# Editing a minibinder against a Sutterellaceae peptidase M15C domain protein

The target is a peptidase M15C domain-containing protein from Sutterellaceae.

Target sequence: MKGNSYPANCTVSREKLRYLKVLHYTADNRIRLGEMVVNQAISQDVLDVFKILFKNRYPIEKMVLIDNYGADDEKSMSENNSSAFNFRFVQGTRVLSNHSHGMAIDINPLFNPYVVKTNKGTFVSPKAGMPYVDREQNFVYKISADDLCVQEFKKRGFEWGGDWKTRKDYQHFEKTK

Starting binder: DDDDDDDEFLSSEIVTYEDPNGNERQALLVYLRRNGNDKPETLLVVFLLDDPDVDVDADAVVVVSYR

Modelled complex:
Amino acid sequence: MKGNSYPANCTVSREKLRYLKVLHYTADNRIRLGEMVVNQAISQDVLDVFKILFKNRYPIEKMVLIDNYGADDEKSMSENNSSAFNFRFVQGTRVLSNHSHGMAIDINPLFNPYVVKTNKGTFVSPKAGMPYVDREQNFVYKISADDLCVQEFKKRGFEWGGDWKTRKDYQHFEKTK
Amino acid sequence: DDDDDDDEFLSSEIVTYEDPNGNERQALLVYLRRNGNDKPETLLVVFLLDDPDVDVDADAVVVVSYR
């Protein structure tokens, strides 16, 4: 096993990646600079969406590069960190997530968890997102089907993980094509 | 080329934002109206005033290509 990092062996060319800086509001109307890395194929779409979100004061709590959490996805999501590209493999594997191609974006993940029912019970990620699985409740940072973020990403050919049938990923927007 | 009909300046403001390291910074927001063939629309252009890595042509975003 090589002691050096995955970046030297990354299947996504660095020239296909774009580093973005965008302003966003928090739910308490503070303004923060967000950072993310996306595939160039979606960079203009992402910029256009975030411009509309900022203009309309759409609340996003934070958007810092995943490296600030030591590549710990669970910790990042538990602190409600929005993110896009993640070079890291699924922990303990060599399997690349859809985020590894820079074609997916997660928004406000703590309040918009990944949820799947299994034979052994309901899996929720992040685990701290368990209180937000009931989408009939109202809470801050909630993404719903008529949400501005959902509308604007869908206009640009993204699909929302909240529309999925066998599992739900309420934070997740991806463009496969 | 010709500025008369492209965008109409509406207003500007300086806002304070927090960078990813928790530092307080300033940005200039410029609101423009674009009067097109359809309905007019409001555009927002953002200039990050304190970011030494920023070379912004328009809009609120800096794109850095990794090579």
């Amino acid at each position: 096993m090589k002691g050096n990092s995955y970046p030297a062996n990354c299947t996504v060319s660095r020239e296909k990646l774009r580093y973005l800086k965008v302003l966003h509001y928090t739910a308490d109307n503070r303004i923060r600079l967000g950072e993310m890395v996306v595939n160039q194929a979606i960079s203009q779409d992402v910029l256009d969406v975030f411009k509309i979100l900022f203009k309309n004061r759409y609340p996003i709590e934070k958007m810092v590069l995943i490296d600030n959490y030591g590549a710990d996805d669970e910790k990042s999501m538990s602190e409600n960190n929005s993110s896009a590209f993640n070079f890291r493999f699924v922990q303990g594997t060599r399997v690349l997530s859809n985020h590894s191609h820079g074609m997916a974006i997660d928004i406000n993940p703590l309040f918009n968890p990944y949820v799947v029912k299994t034979n052994k019970g309901t899996f929720v990620s992040p685990k701290a997102g368990m209180p937000y699985v009931d989408r009939e409740q109202n809470f801050v940072y909630k993404i719903s089907a008529d949400d501005l973020c959902v509308q604007e990403f869908k206009k640009r050919g993204f699909e929302w993980g909240g529309d999925w049938k066998t599992r739900k990923d309420y934070q997740h927007f991806e463009k496969t094509k | 080329d010709d500025d008369d009909d492209d965008d109409e300046f509406l207003s500007s403001e300086i806002v304070t934002y927090e960078d990813p390291n928790g530092n307080e910074r300033q940005a200039l927001l410029v609101y423009l109206r674009r009067n097109g063939n359809d309905k007019p629309e409001t555009l927002l252009v953002v200039f990050l005033l304190d970011d030494p890595d920023v070379d912004v042509d328009a809009d609120a975003v800096v794109v850095v290509s990794y090579r």

Every structure and outcome here is a prediction from a structural model, and none has been verified by experiment.

## Round 1: Val15 and Ser65

The binder gets tyrosine in place of Val15, which rests against the target's Ile31, and tryptophan in place of Ser65, which has no lasting contact. Together they are predicted to make it less potent at binding the target.

The model cannot place this variant reliably, so its contacts are unknown. Either large ring might crowd its surroundings. The starting design remains the parent sequence, the best so far and the base for the next edits.

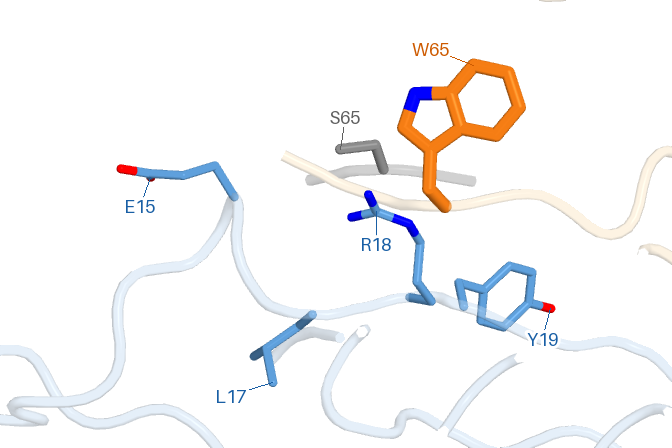
Tryptophan in place of Ser65 near the target's Leu17, Arg18 and Tyr19, with the old side chain gray, the new one orange and target residues blue. Only one of the repeated predictions is pictured each time, with dashes for its possible hydrogen bonds; only those that persist from model to model count as bonds in the text.

## Round 2: Tyr17 and Ala60

Two changes are made to the binder: tryptophan in place of Tyr17, and glutamate in place of Ala60. Tyr17 lies on the target's Leu23, Ile31 and Leu33, while Ala60 has no regular partner. The predicted outcome for binding is a decline.

Again no dependable pose emerges. Tryptophan may be too bulky for that hydrophobic patch, but the added charge could equally be responsible. Both edits are dropped.

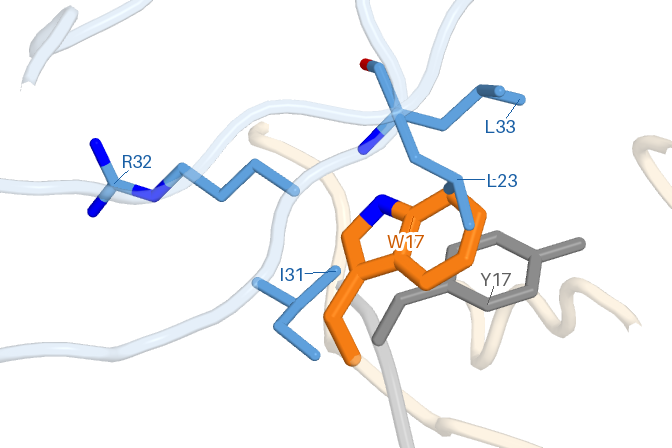
Tryptophan in place of Tyr17, overlaid on the earlier pose, with the target's Leu23, Ile31, Arg32 and Leu33.

## Round 3: Leu29

The binder is altered by glycine in place of Leu29, a strand residue touching the target's Phe54. Its modelled grip loosens.

The variant's position on the target is uncertain. Glycine removes a hydrophobic side chain and makes the strand more flexible, so both interface and fold may suffer. Leu29 stays.

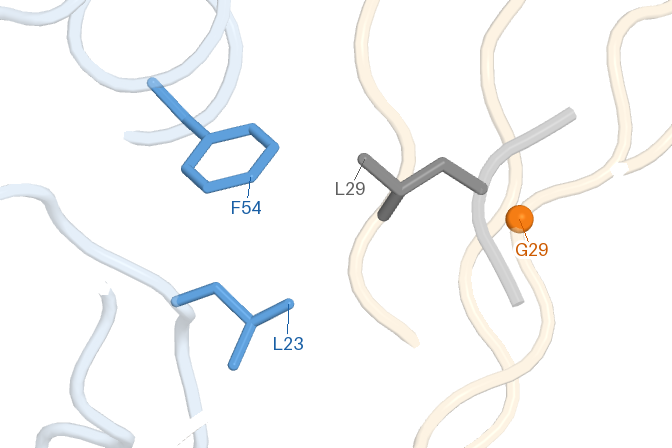
Glycine in place of Leu29, beside the target's Leu23 and Phe54.

## Round 4: Ser65

This round puts proline in place of Ser65, which sits in the binder's last strand without a steady hold on the target. Predicted binding moves upward.

Pro65 only grazes the target's Arg14, which hardly explains the gain. Its ring may help by restricting the backbone near the end of the chain. The edit joins the parent sequence.

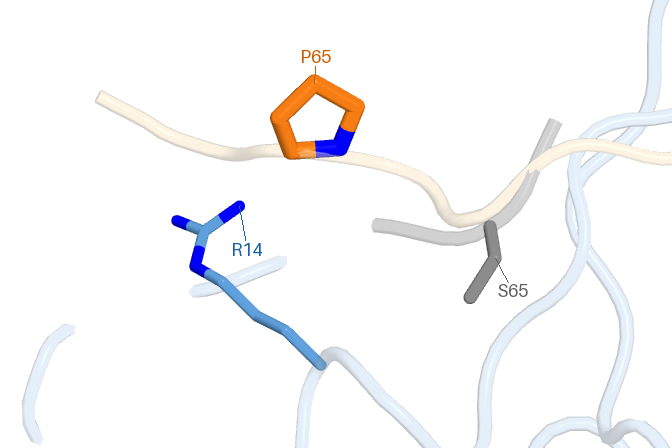
Proline in place of Ser65 near the target's Arg14, with the old binder overlaid on the new pose.

## Round 5: Val61

The edit is phenylalanine in place of Val61, a loop residue touching the target's Arg18, Leu20 and Leu47. It renders the binder more potent in the model.

Phe61 still meets Leu47 but now nestles among the target's Val22, Leu23, Phe50, Lys51 and Phe54, where a strand lies beside a helix. An aromatic ring probably fills this largely hydrophobic site in a way valine cannot. Elsewhere, the binder's Leu44 gains contacts with the target's Lys51 and Lys55, while its Asp53 loses a salt bridge to Lys21. Phe61 is carried forward.

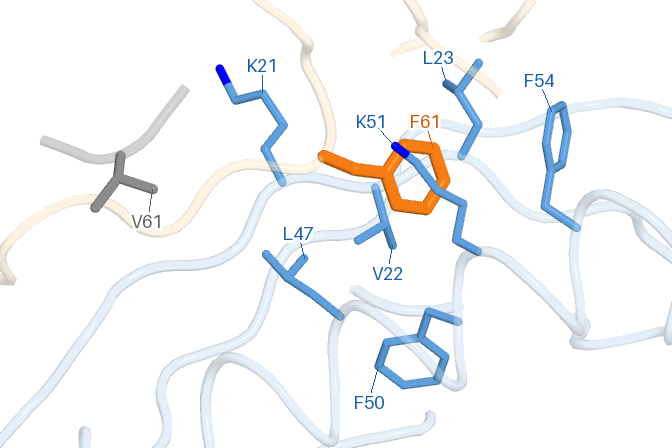
Phenylalanine in place of Val61 among the target's Val22, Leu23, Leu47, Phe50, Lys51 and Phe54, with the old binder overlaid on the new pose.

## Round 6: Thr42 and Asp51

The binder receives isoleucine in place of Thr42, whose backbone hydrogen-bonds to the target's Lys55, and alanine in place of Asp51, which forms a salt bridge with the target's Lys21. The computed result is an improvement in binding.

Ile42 keeps the backbone bond, and Ala51 makes no lasting contact. Lys21 instead hydrogen-bonds with the backbones of the binder's Asp57 and Phe61, while the binder's Asp59 loses a salt bridge to Lys51. The new backbone bonds may outweigh the exposed charge pairs, but neither edit can be credited alone. Both are kept.

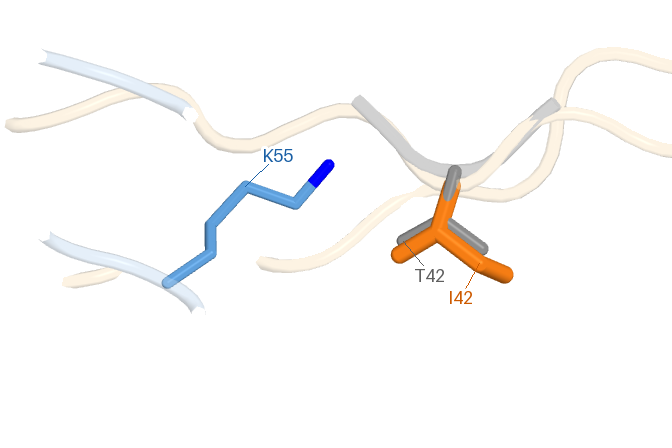
Isoleucine in place of Thr42, next to the target's Lys55.

## Round 7: Phe61

The binder is altered by tyrosine in place of Phe61, which bonds to the backbone of the target's Lys21 and touches Val22, Leu23, Phe50, Lys51 and Phe54. Its predicted grip stays about as it was.

Tyr61 keeps the Lys21 bond and adds a hydrogen bond to the backbone of Leu23, but no longer packs against Leu23 or Phe54. The polar gain and hydrophobic loss may cancel. The parent sequence retains phenylalanine.

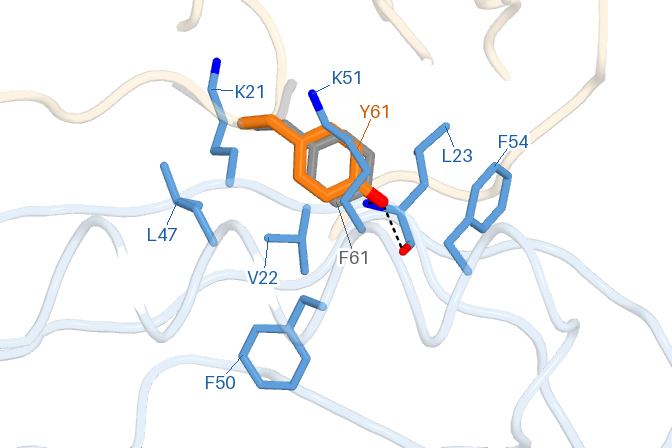
Tyrosine in place of Phe61, with the target's Lys21, Val22, Leu23, Phe50, Lys51 and Phe54.

## Round 8: Pro20 and Val64

Here the binder has leucine in place of Pro20, a loop residue against the target's Leu33 and Glu35, and leucine in place of Val64, which touches the target's Tyr19 and pairs with its backbone. The direction of predicted binding is upward.

Both leucines keep their predecessors' partners, and Phe61 of the binder even loses its backbone bond to Lys21, so the contacts do not explain the gain. Longer side chains may cover the same surfaces more fully. Both edits enter the parent sequence.

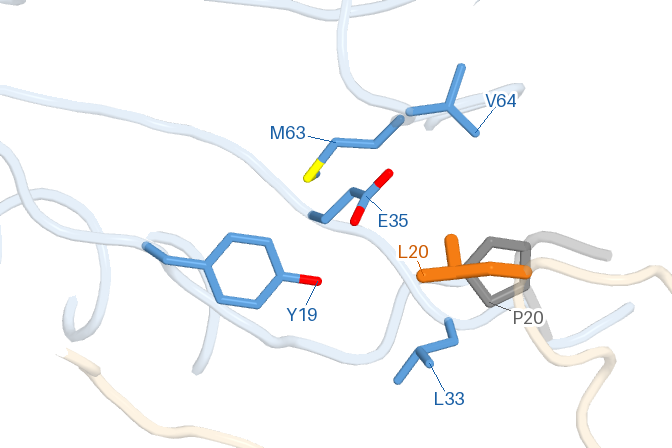
Leucine in place of Pro20, with the target's Tyr19, Leu33, Glu35, Met63 and Val64.

## Round 9: Leu32 and Leu44

The edits are tyrosine in place of Leu32, which has no steady target contact, and proline in place of Leu44, a strand residue lying against the target's Phe54 and Lys55. The pair is expected to make the binder less potent.

Tyr32 finds no partner, and Pro44 merely brushes the target's Lys51. Proline lacks the backbone NH used in strand pairing, which makes it a suspect, though this round cannot separate the edits. Neither is kept.

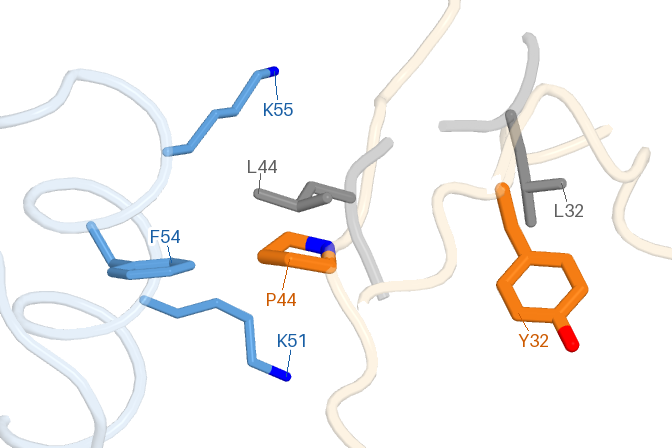
Proline in place of Leu44 and tyrosine in place of Leu32, with the target's Lys51, Phe54 and Lys55.

## Round 10: Leu44 and Val45

Two neighbors change, with proline in place of Leu44 and aspartate in place of Val45. Leu44 touches the target's Phe54 and Lys55, whereas Val45 has no consistent contact. The modelled outcome is a decline in binding.

Pro44 reaches Lys55 but not Phe54, and Asp45 does not engage the target. Both residues are poor strand formers, so the binder's sheet may be disturbed. The parent sequence stands.

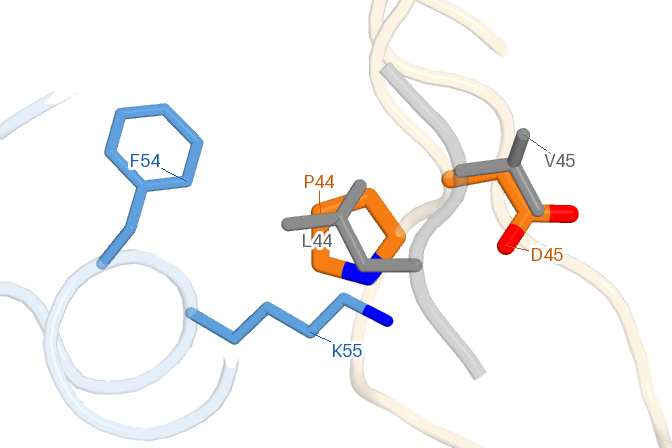
Proline in place of Leu44 and aspartate in place of Val45, near the target's Phe54 and Lys55.

## Round 11: Leu44

This time the only edit is proline in place of Leu44, the binder residue against the target's Phe54 and Lys55. The computed grip loosens.

Pro44 touches both residues, so proline can hurt without any partner being lost. A distorted strand or shallower packing is the likely cause, and would fit the previous two rounds as well. Leu44 stays.

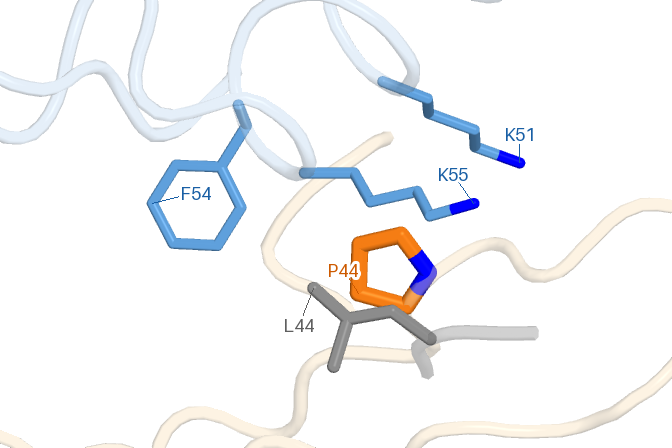
Proline in place of Leu44, with the target's Lys51, Phe54 and Lys55.

## Round 12: Tyr17

The binder gets histidine in place of Tyr17, whose ring spans the target's Leu23, Ile31 and Leu33. Predicted binding moves sharply downward.

His17 keeps Leu23 and Ile31 but loses Leu33. A smaller, more polar ring probably covers this hydrophobic patch poorly. Size alone may not be enough, since the variant carrying tryptophan also fell, albeit with a second edit. Tyr17 is retained.

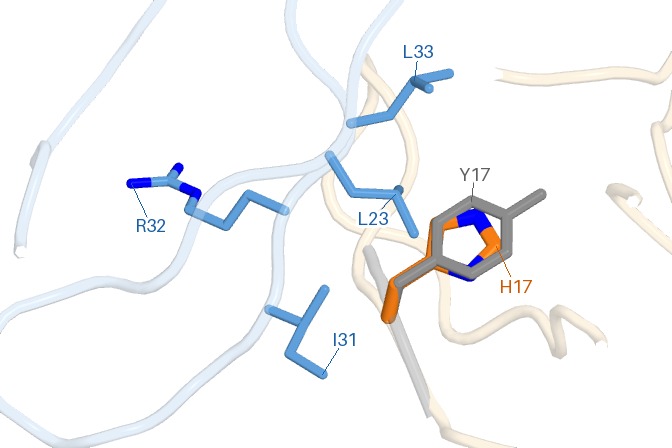
Histidine in place of Tyr17, with the target's Leu23, Ile31, Arg32 and Leu33.

## Round 13: Asp59

Next comes tyrosine in place of Asp59, a loop residue that only skims the target's Lys21. This leaves the binder neither more nor less potent in the model.

Tyr59 makes the same faint contact. The binder's Phe61 regains its backbone bond to Lys21, with no clear benefit. Position 59 seems too peripheral for this swap to matter, and the edit is not adopted.

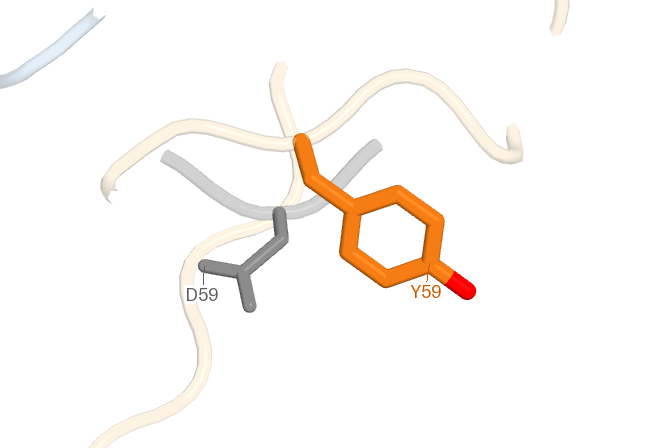
Tyrosine in place of Asp59, with no target residue close enough to show.

## Round 14: Thr16

One change is made to the binder: glutamate in place of Thr16, which lightly touches the target's Ile31. The predicted outcome for binding is essentially no change.

Glu16 is just as marginal, and the binder's Glu18 loses its salt bridge to the target's Arg30. Side chains alternate along a strand, so position 16 probably faces away from the patch that Val15 and Tyr17 cover. Thr16 stays.

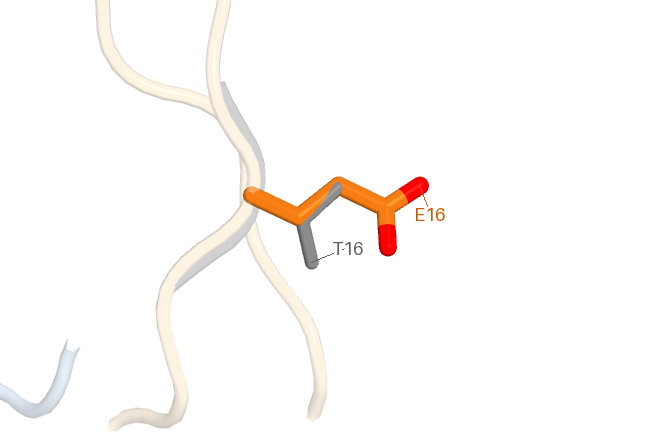
Glutamate in place of Thr16, with no target residue near enough to draw.

## Round 15: Lys39 and Leu44

The binder is altered by valine in place of Lys39, a loop residue with no regular target partner, and proline in place of Leu44, which meets the target's Phe54 and Lys55. Its expected grip is loosened.

Val39 makes no steady contact, while Pro44 keeps both partners. Proline alone already lowered the prediction, and valine evidently does not rescue it. Both edits are discarded.

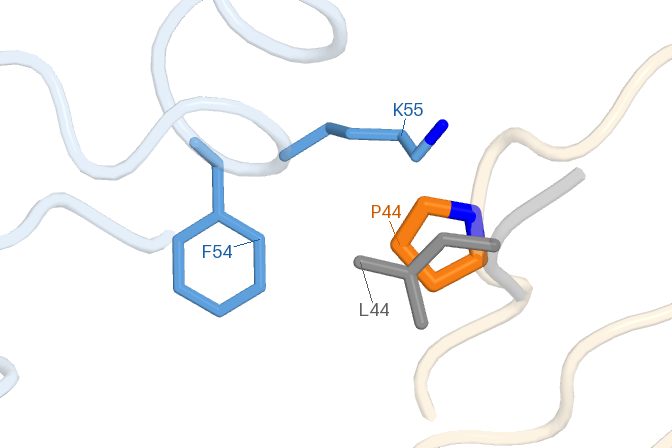
Proline in place of Leu44, beside the target's Phe54 and Lys55.

## Round 16: Glu18 and Tyr66

The binder takes aspartate in place of Glu18 and glutamine in place of Tyr66. Glu18 forms salt bridges with the target's Arg30 and Arg32 and pairs with the backbone of Ile31 and Leu33. Tyr66 sits among the target's Met1, Tyr6, Arg14, Leu17, Arg18 and Val37. Predicted binding heads downward.

The shorter Asp18 keeps the backbone bonds and Arg30 but loses Arg32. Gln66 gains a backbone bond to Leu17, yet its packing shrinks to Met1 and Leu17. Either loss could explain the decline, and neither edit is kept.

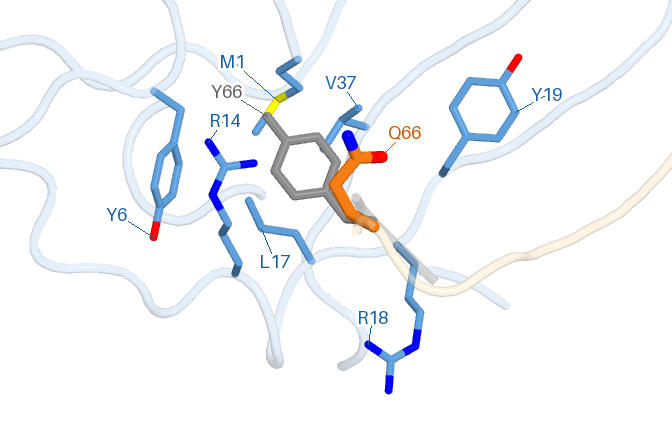
Glutamine in place of Tyr66, with the target's Met1, Tyr6, Arg14, Leu17, Arg18, Tyr19 and Val37.

## The resulting design

The best design is the parent sequence from round 8, carrying Leu20, Ile42, Ala51, Phe61, Leu64 and Pro65. It is predicted to bind far better than the starting binder, and the model is confident of its interface.

Final binder: DDDDDDDEFLSSEIVTYEDLNGNERQALLVYLRRNGNDKPEILLVVFLLDAPDVDVDADAFVVLPYR

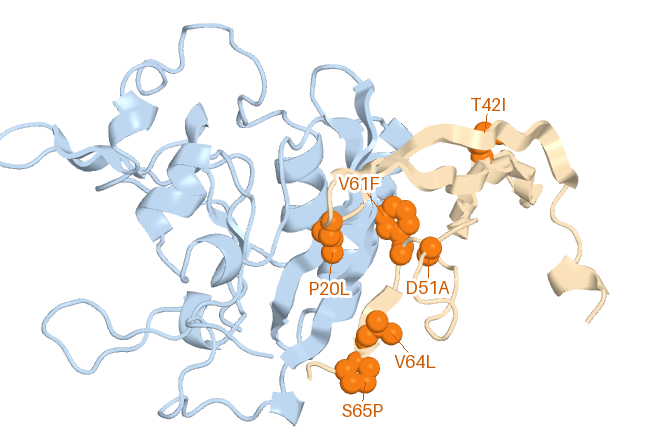
The whole final complex, with the target pale blue, the binder pale orange and side chains that differ from the start as orange spheres.

## What this target wants

The predictions favor a binder that pairs with the target's strands and covers the hydrophobic surfaces beside them. Binder residue 18 bonds to the backbone of the target's Ile31 and Leu33, while residues 60, 62 and 64 bond to Val22, Lys21 and Tyr19.

Aromatic rings supply the main modelled anchors. Binder position 17 favors tyrosine across the target's Leu23, Ile31 and Leu33, and position 61 favors phenylalanine or tyrosine between Val22 and the helix bearing Phe50. Leucines at 29 and 44 suit the target's Phe54. Tyr66 in the site around the target's Tyr6 and Val37, and Glu18 reaching Arg30 and Arg32, look worth keeping, though they were only changed together.

The predictions also favor proline at binder position 65 and, as pairs, Leu20 with Leu64 and Ile42 with Ala51. Positions 16 and 59 tolerate the swaps tried. They argue against glycine at 29, proline at 44 and, above all, histidine at 17.